Editing a minibinder against a secreted Caldimonas protein

The target is a secreted protein with a PEP-CTERM sorting signal, from Caldimonas.

Target sequence: MQLKASLAALALSAMAGSAVAVDYDIGNLSTLTSFSDGSTTFAAGEAISDNWFFSIGPLPADFSGLVSSVYTQATGLIEDFAVTLAGPEGYLASWTPFTSGGVSGFQWAAGVDTLWAGDYTLTVTGTARGVTTYSVDFTAAPIPEPETYALMLAGLGVVGYIARRRRNG

Starting binder sequence: DLEVFKKFLELLEKMSPEELEEFFQQYANNPQGRHALVYLMIYFKDKADDDPEAKEYMMMIMMMMQAMQKVQRKQNNQ

Predicted structure:
Amino acid sequence: MQLKASLAALALSAMAGSAVAVDYDIGNLSTLTSFSDGSTTFAAGEAISDNWFFSIGPLPADFSGLVSSVYTQATGLIEDFAVTLAGPEGYLASWTPFTSGGVSGFQWAAGVDTLWAGDYTLTVTGTARGVTTYSVDFTAAPIPEPETYALMLAGLGVVGYIARRRRNG
Amino acid sequence: DLEVFKKFLELLEKMSPEELEEFFQQYANNPQGRHALVYLMIYFKDKADDDPEAKEYMMMIMMMMQAMQKVQRKQNNQ
């Protein structure tokens, strides 16, 4: 009996009782500081039940996460789209899905939080309406006060302005 | 701060394609910058009932996030 046959039997058993999860192991996000990747491609009507594993540590980190899909009228939209983040000490967050656009645009869910050291699982579920690939974007970095975000954006704008003047001048 | 963000968008709209790619290459490698954009997406989501432009700003930020992801994937493949 080969490993492929055993995995197929296990997958069929899981489909009979629950959706089959696809697991992605990111590693220590505090060391990576950021991570960005896309899912496998789902066919129309295919169930999405994916887990993205990462760790935070050894120190706490300020985390951001974004799950997004580019959609059209026929493709890319995830029905019953749900994103949760589970972690140590009963940590559980559900990110509210949003759609930005009209007939086409982006479907997304995002969260920002300070995460203690430990192991986390971000779970993406839903049903692909048409051919669908979604993306994830995670960071683990210090989060300054809200006014510091404005200063950071202003500083980036100044840098872009200076770079533009240098090129034009 | 909404006025600062609007001025930031105006600067980006004036950049050439080459300037935008260089900008996003630097920003894609800056976790605090990427984090700030996600924070702003959530901020505008929470302000949608009070600010009729919030949906437009969320769309603009999402396009910036997608541009950065494409640039980062190109860098990773080189």

Every structure and every effect on binding described here is computed, not measured.

The first mutant of the binder is H35W, and we'd expect it to bind on par with the starting design. His35, on the binder's third helix, rests against the target's Asp62, Phe63 and Ser64. The larger tryptophan keeps those neighbors, reaches the target's Val112 and hydrogen bonds to its Phe63 backbone. But the binder shifts and its Phe8 leaves the target's Leu153, which may cancel the gain. His35 stays.

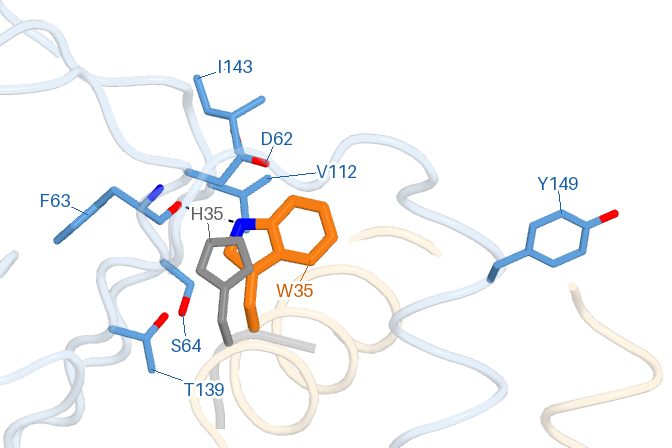
H35W, with the old side chain in gray, the new one in orange, and target residues including Asp62, Phe63, Ser64 and Val112 in blue. These views use one predicted model apiece and draw its polar contacts as dashes; a bond that most other predictions lack is treated as absent in the text.

Next come Q32R and K45Q together, and predicted affinity is maintained. Binder position 32 only grazes the target as either glutamine or arginine. The binder's Lys45 lies against the target's Phe98 and Trp108, while Gln45 keeps the Phe98 contact and hydrogen bonds to Trp108. That looks like an even trade, and neither edit is kept.

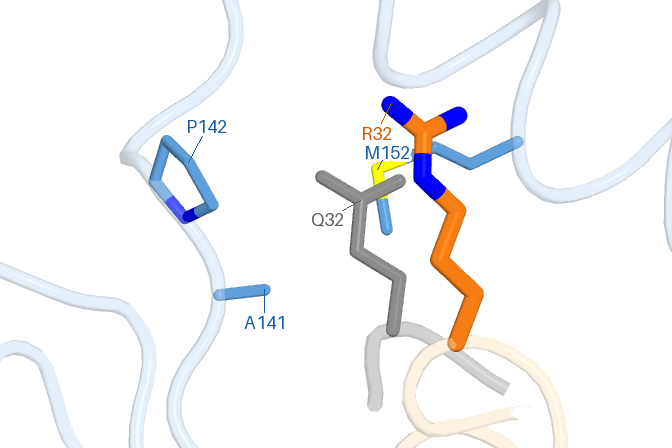
Q32R, shown with the target's Ala141, Pro142 and Met152.

In the mutant with R34K and M41K, the modelled interaction is greatly weakened. The binder's Arg34 normally forms a salt bridge with the target's Asp137, and its Met41 sits on the target's Leu66 and Trp108. This mutant cannot be placed reliably, so its contacts are unknown. Putting a charge against that greasy patch is a plausible cost, though either edit could be responsible. Both are dropped.

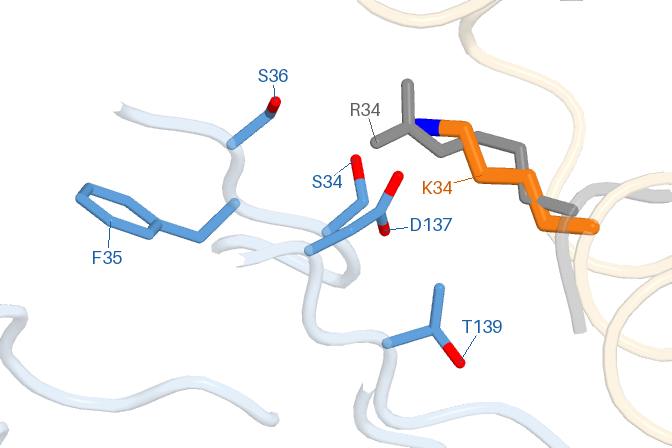
R34K laid onto the earlier design's pose, near the target's Ser34, Ser36, Asp137 and Thr139.

The L40Y mutant is predicted to engage the target more strongly than the starting design. Leu40, on the binder's third helix, only brushes Leu153 on a target helix. Tyrosine is longer and settles against it, probably because a broad ring can cover a hydrophobic side chain that leucine hardly reaches. The binder's Gln32 and Ala36 also gain contacts with that helix. This becomes the best design so far.

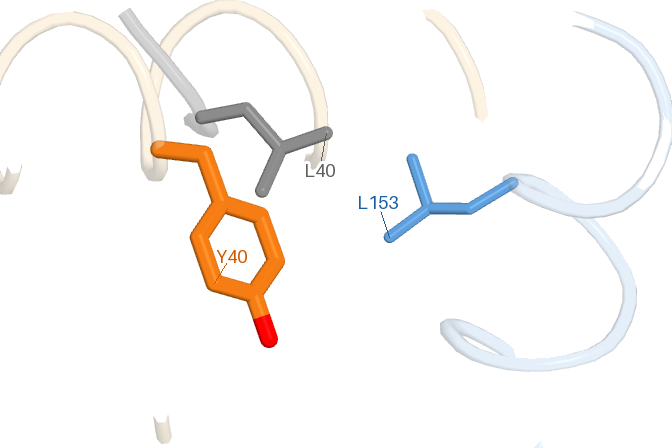
L40Y beside the target's Leu153.

Adding M59F is expected to leave binding on par with the best design so far. Met59, on the binder's fourth helix, spans the target's Ser100 and Phe106, whereas phenylalanine touches only Phe106. Pairing aromatic rings can be favorable, but the binder shifts and its Met63 and Gln66 stop packing against Phe106, perhaps offsetting any benefit. Met59 stays.

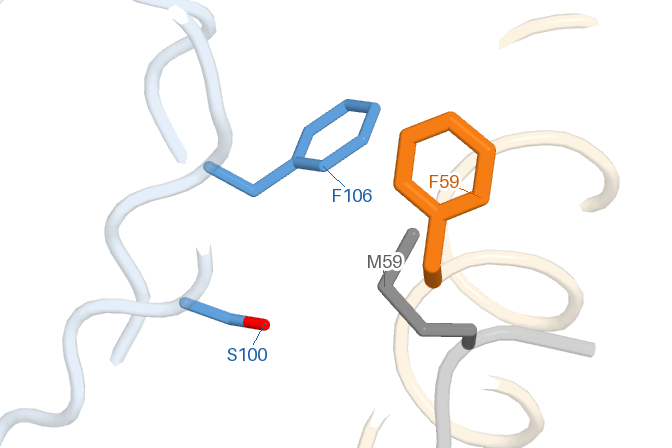
M59F with the target's Ser100 and Phe106.

With F8W and L20I in place, predicted binding is worse than for the best design so far. Phe8, on the binder's first helix, contacts the target's Leu153, while Trp8 meets the target's Gly157 instead. Glycine has no side chain, so it may offer the ring a poorer seat. Binder position 20 has no lasting target contact either way, but could affect the fold. Neither edit is kept.

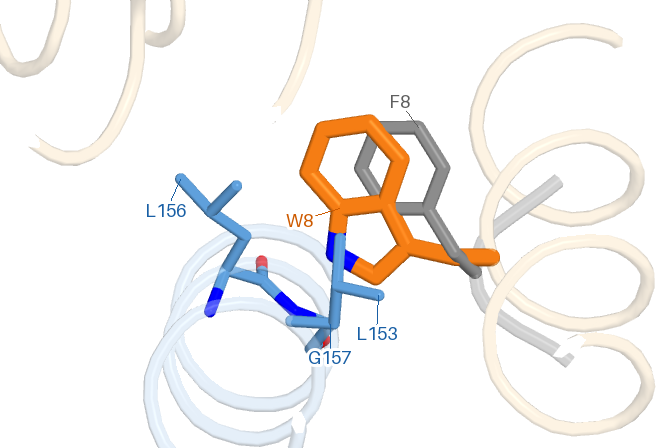
F8W, with the old binder laid onto the new pose, near the target's Leu153, Leu156 and Gly157.

For the L12W mutant, we'd expect binding to match the best design so far. Neither leucine nor tryptophan at this spot on the binder's first helix holds a contact with the target, so the extra bulk seems to add nothing to the interface. Leu12 stays.

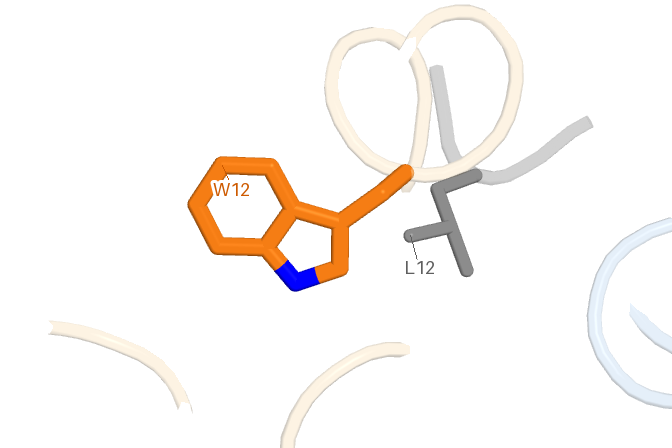
L12W, with the old binder laid onto the new pose and no target residue near enough to draw.

The next mutant pairs F8R with P31N, and computed affinity worsens. The binder's Arg8 gives up the contact that Phe8 makes with the target's Leu153, plausibly because a charged group suits leucine poorly. The binder's Pro31 lies against the target's Thr33 and Thr139, while Asn31 adds a hydrogen bond to Thr33 but leaves Thr139. Either loss could matter, and both edits are dropped.

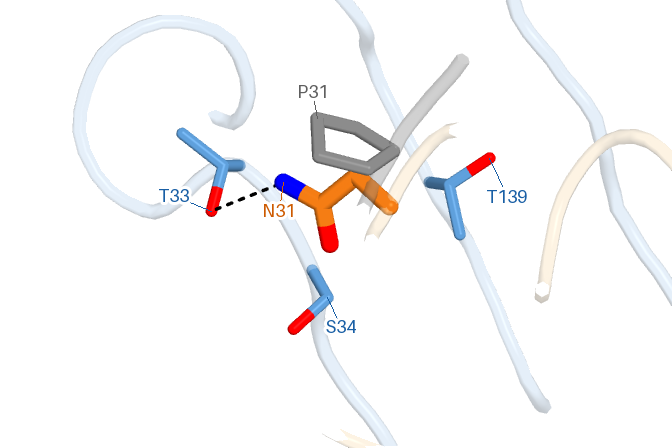
P31N with the target's Thr33, Ser34 and Thr139.

In the mutant combining P17F, I42A and A48P, the predicted interaction is greatly weakened. The binder's Ile42 covers the target's Ala110, Gly111 and Val112, a low stretch of strand that alanine would probably struggle to reach. Proline at binder position 48 may also disrupt the third helix, while the binder's Pro17 has no regular target contact. No dependable placement emerges to separate these effects, and all three edits are dropped.

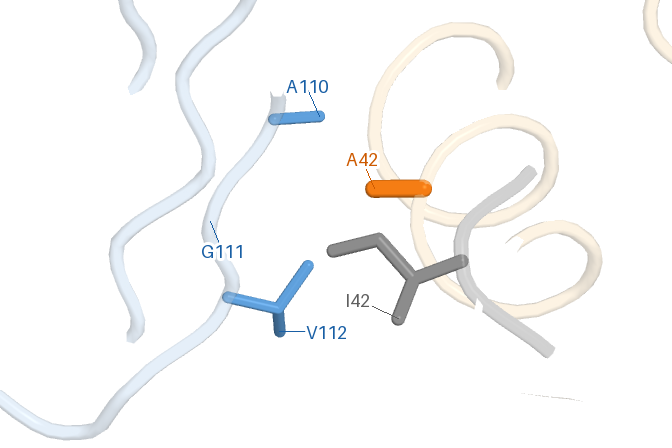
I42A with the target's Ala110, Gly111 and Val112.

The A36H mutant is predicted to engage the target less strongly than the best design so far. The binder's small Ala36 fits against the target's Tyr149 and Leu153. Histidine meets the target's Thr148 and Met152 instead, and the binder moves, losing contacts made by its Phe8, Gln32 and His35. The likely reading is that a ring here pushes apart surfaces that alanine lets close. Ala36 stays.

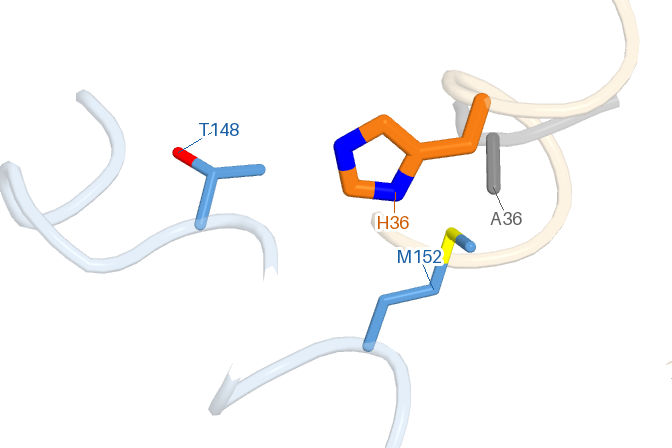
A36H, with the old binder laid onto the new pose, near the target's Thr148 and Met152.

The mutant with L9H, N30D and M41Y is expected to bind far more weakly than the best design so far. Of the binder residues replaced, only Met41 has firm target contacts, with Leu66 and Trp108. A rigid tyrosine may not fit where flexible methionine does, but the mutant has no trustworthy bound structure, and the other edits could disturb the fold. None is kept.

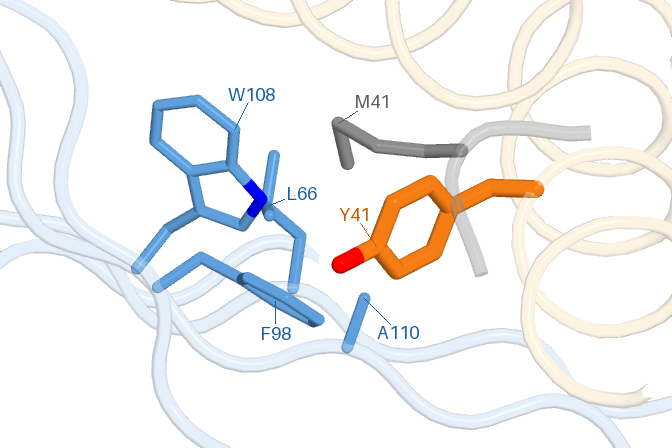
M41Y among the target's Leu66, Phe98, Trp108 and Ala110.

With H35I, M41L and K45R in place, the target is predicted to be engaged better than by the best design so far. The binder's Ile35 keeps histidine's contacts with the target's Asp62, Phe63, Ser64 and Tyr149, and adds Thr139. Its Leu41 stays on the target's Trp108 but leaves Leu66. Its Arg45, like lysine, lies on the target's Phe98 and Trp108, where arginine's flat charged end may suit the rings. The gain cannot be assigned to one edit, and all three carry forward.

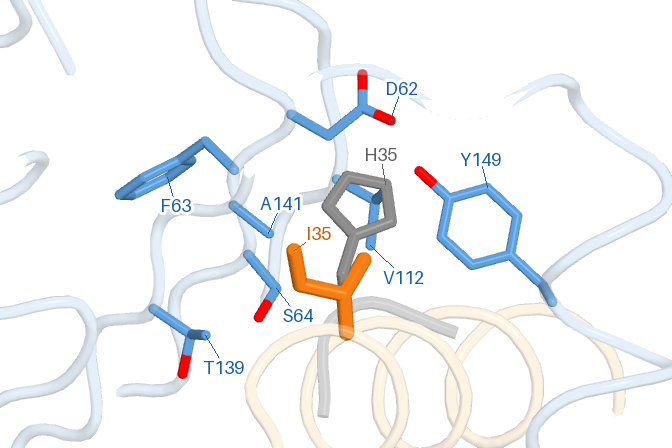
H35I with target residues including Asp62, Phe63, Ser64, Thr139 and Tyr149.

For the mutant with K55E and Q72K, we'd expect stronger binding than for the best design so far. Both edits lie on the binder's fourth helix. Lys55 has no stable partner on the target, but Glu55 meets the target's Ser100 and hydrogen bonds to its Gly101 backbone. The binder's Lys72 keeps glutamine's contact with the target's Ser36 and adds a hydrogen bond to Ser34. These polar links may secure the helix at well separated points, and both edits are kept.

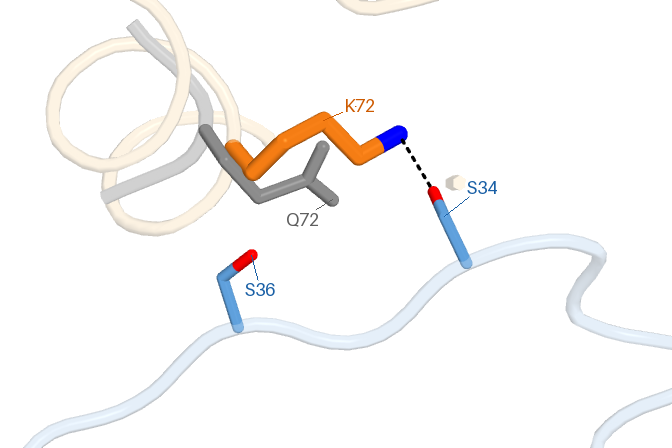
Q72K beside the target's Ser34 and Ser36.

Next are E19P, M59F and M65D together, and predicted affinity falls sharply. The binder adopts a different pose. Its Met65 normally lies on the target's Leu66 and Asp137, whereas Asp65 ends up at the target's Phe106, and the binder's Phe59 loses touch with the target. M59F alone is predicted to be neutral in an earlier design, which points toward the other edits: aspartate could repel Asp137, and proline could distort the binder's second helix. All three are dropped.

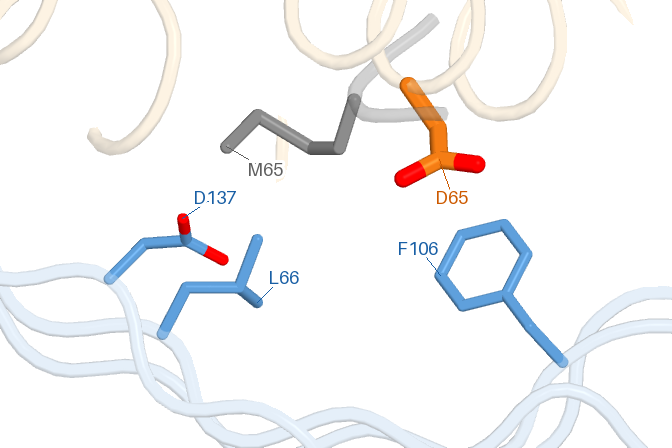
M65D with the target's Leu66, Phe106 and Asp137.

In the mutant with A28K and R34H, the computed interaction is weakened. The binder's Arg34 hydrogen bonds to the target's Ser36 and Thr139 and forms a salt bridge with Asp137. Histidine, shorter and mostly uncharged, merely rests on Thr139. Binder position 28 goes from a glancing contact to no consistent one. Losing the arginine's network is a plausible cause, though it is not tested alone. Neither edit is kept.

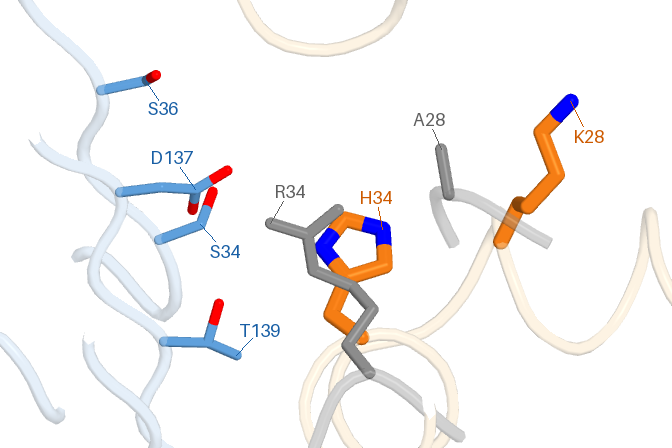
R34H and A28K, shown with the target's Ser34, Ser36, Asp137 and Thr139.

The mutant with Y39K and N76Q is modelled as engaging the target more strongly than the best design so far. The binder's Tyr39 only skims the target's Val112, while Lys39 lies against it, probably using the hydrocarbon part of its chain. The binder's Asn76 holds no target contact, but the longer Gln76 reaches the target's Phe35 and hydrogen bonds to its Ser36 backbone. The binder's Arg73 also gains a salt bridge to the target's Asp37, as its Arg34 loses the one to Asp137. Both edits carry forward.

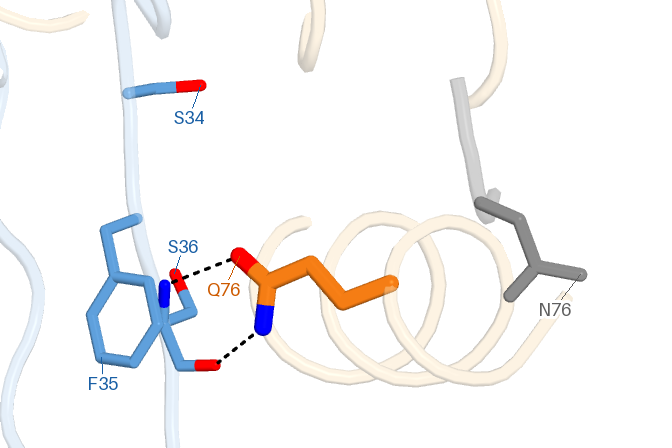
N76Q with the target's Ser34, Phe35 and Ser36.

The M60E mutant is predicted to show far weaker binding than the best design so far. Position 60, on the binder's fourth helix, has no persistent target contact before or after. The binder shifts, and its Arg34 even regains the salt bridge to the target's Asp137. The contacts do not explain this result, and Met60 stays.

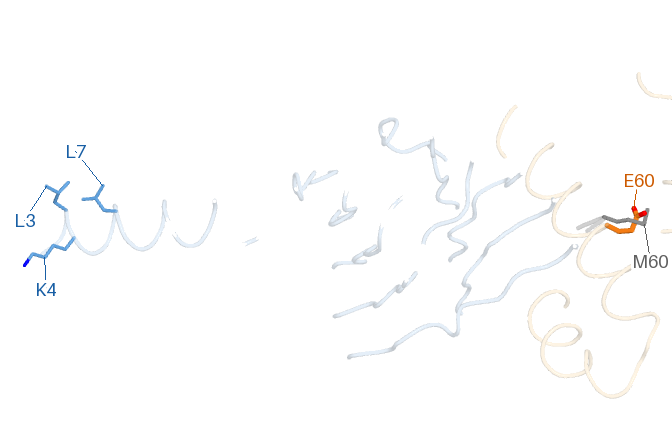
M60E with the target's Leu3, Lys4 and Leu7.

With E13Y, K39I and M63V in place, expected binding is far worse than for the best design so far. The binder's Ile39 still meets the target's Val112, its Val63 still meets the target's Phe106, and its position 13 stays off the interface, so these contacts give no clear reason. Isoleucine and valine branch near the backbone and may suit these helices less well, but that is a guess. None of the edits is kept.

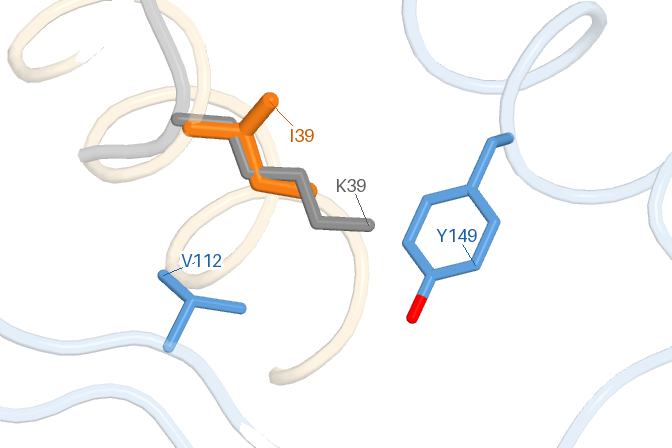
K39I with the target's Val112 and Tyr149.

The best design overall carries H35I, Y39K, L40Y, M41L, K45R, K55E, Q72K and N76Q. It is predicted to bind far better than the starting design, and its interface is modelled with confidence.

Final binder sequence: DLEVFKKFLELLEKMSPEELEEFFQQYANNPQGRIALVKYLIYFRDKADDDPEAEEYMMMIMMMMQAMQKVKRKQQNQ

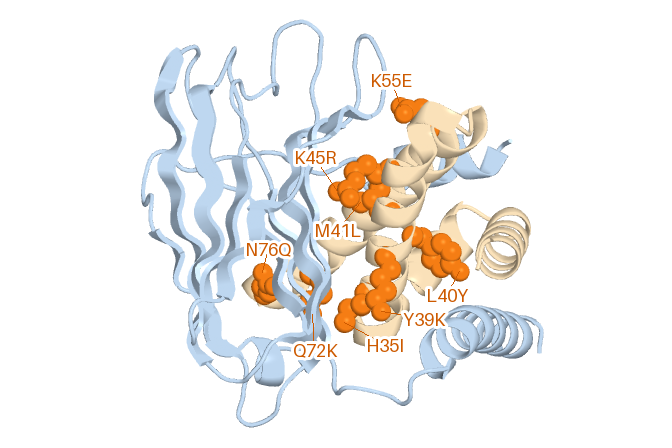
The whole final complex, with the target in pale blue, the binder in pale orange and the side chains that differ from the start as orange spheres.

The predictions favor a binder that lays its third and fourth helices across the target's strands, with a mostly hydrophobic center. On the third helix, that means Ile35 against the target's Asp62, Phe63 and Ser64, Val38 and Ile42 around its Val112, and Leu41 on its Trp108. Long, positively charged binder side chains fit alongside, with Lys39 on Val112 and Arg45 on Phe98 and Trp108. On the fourth helix, flexible Met59, Met62, Met63 and Met65 cover the patch around the target's Leu66, Phe106 and Trp108.

Around that center, the predictions favor polar side chains long enough to reach a partner. The binder's Glu55 bonds to the target's Gly101 backbone, while its Arg34, Gln69, Lys72, Arg73 and Gln76 engage the target's strands from Ser34 to Asp37 and from Ser135 to Thr139. Tyrosine at binder position 40 is the only gain traced to a single edit, although its contact with the target's Leu153 is not a firm feature of the final model.

The predictions argue most directly against histidine in place of the binder's small Ala36 and glutamate in place of its Met60. With less certainty, because the edits come in groups, they also discourage replacing the binder's Arg34 or Phe8, putting lysine or tyrosine at 41, shrinking Ile42, placing an acid at 65 and introducing proline into its helices.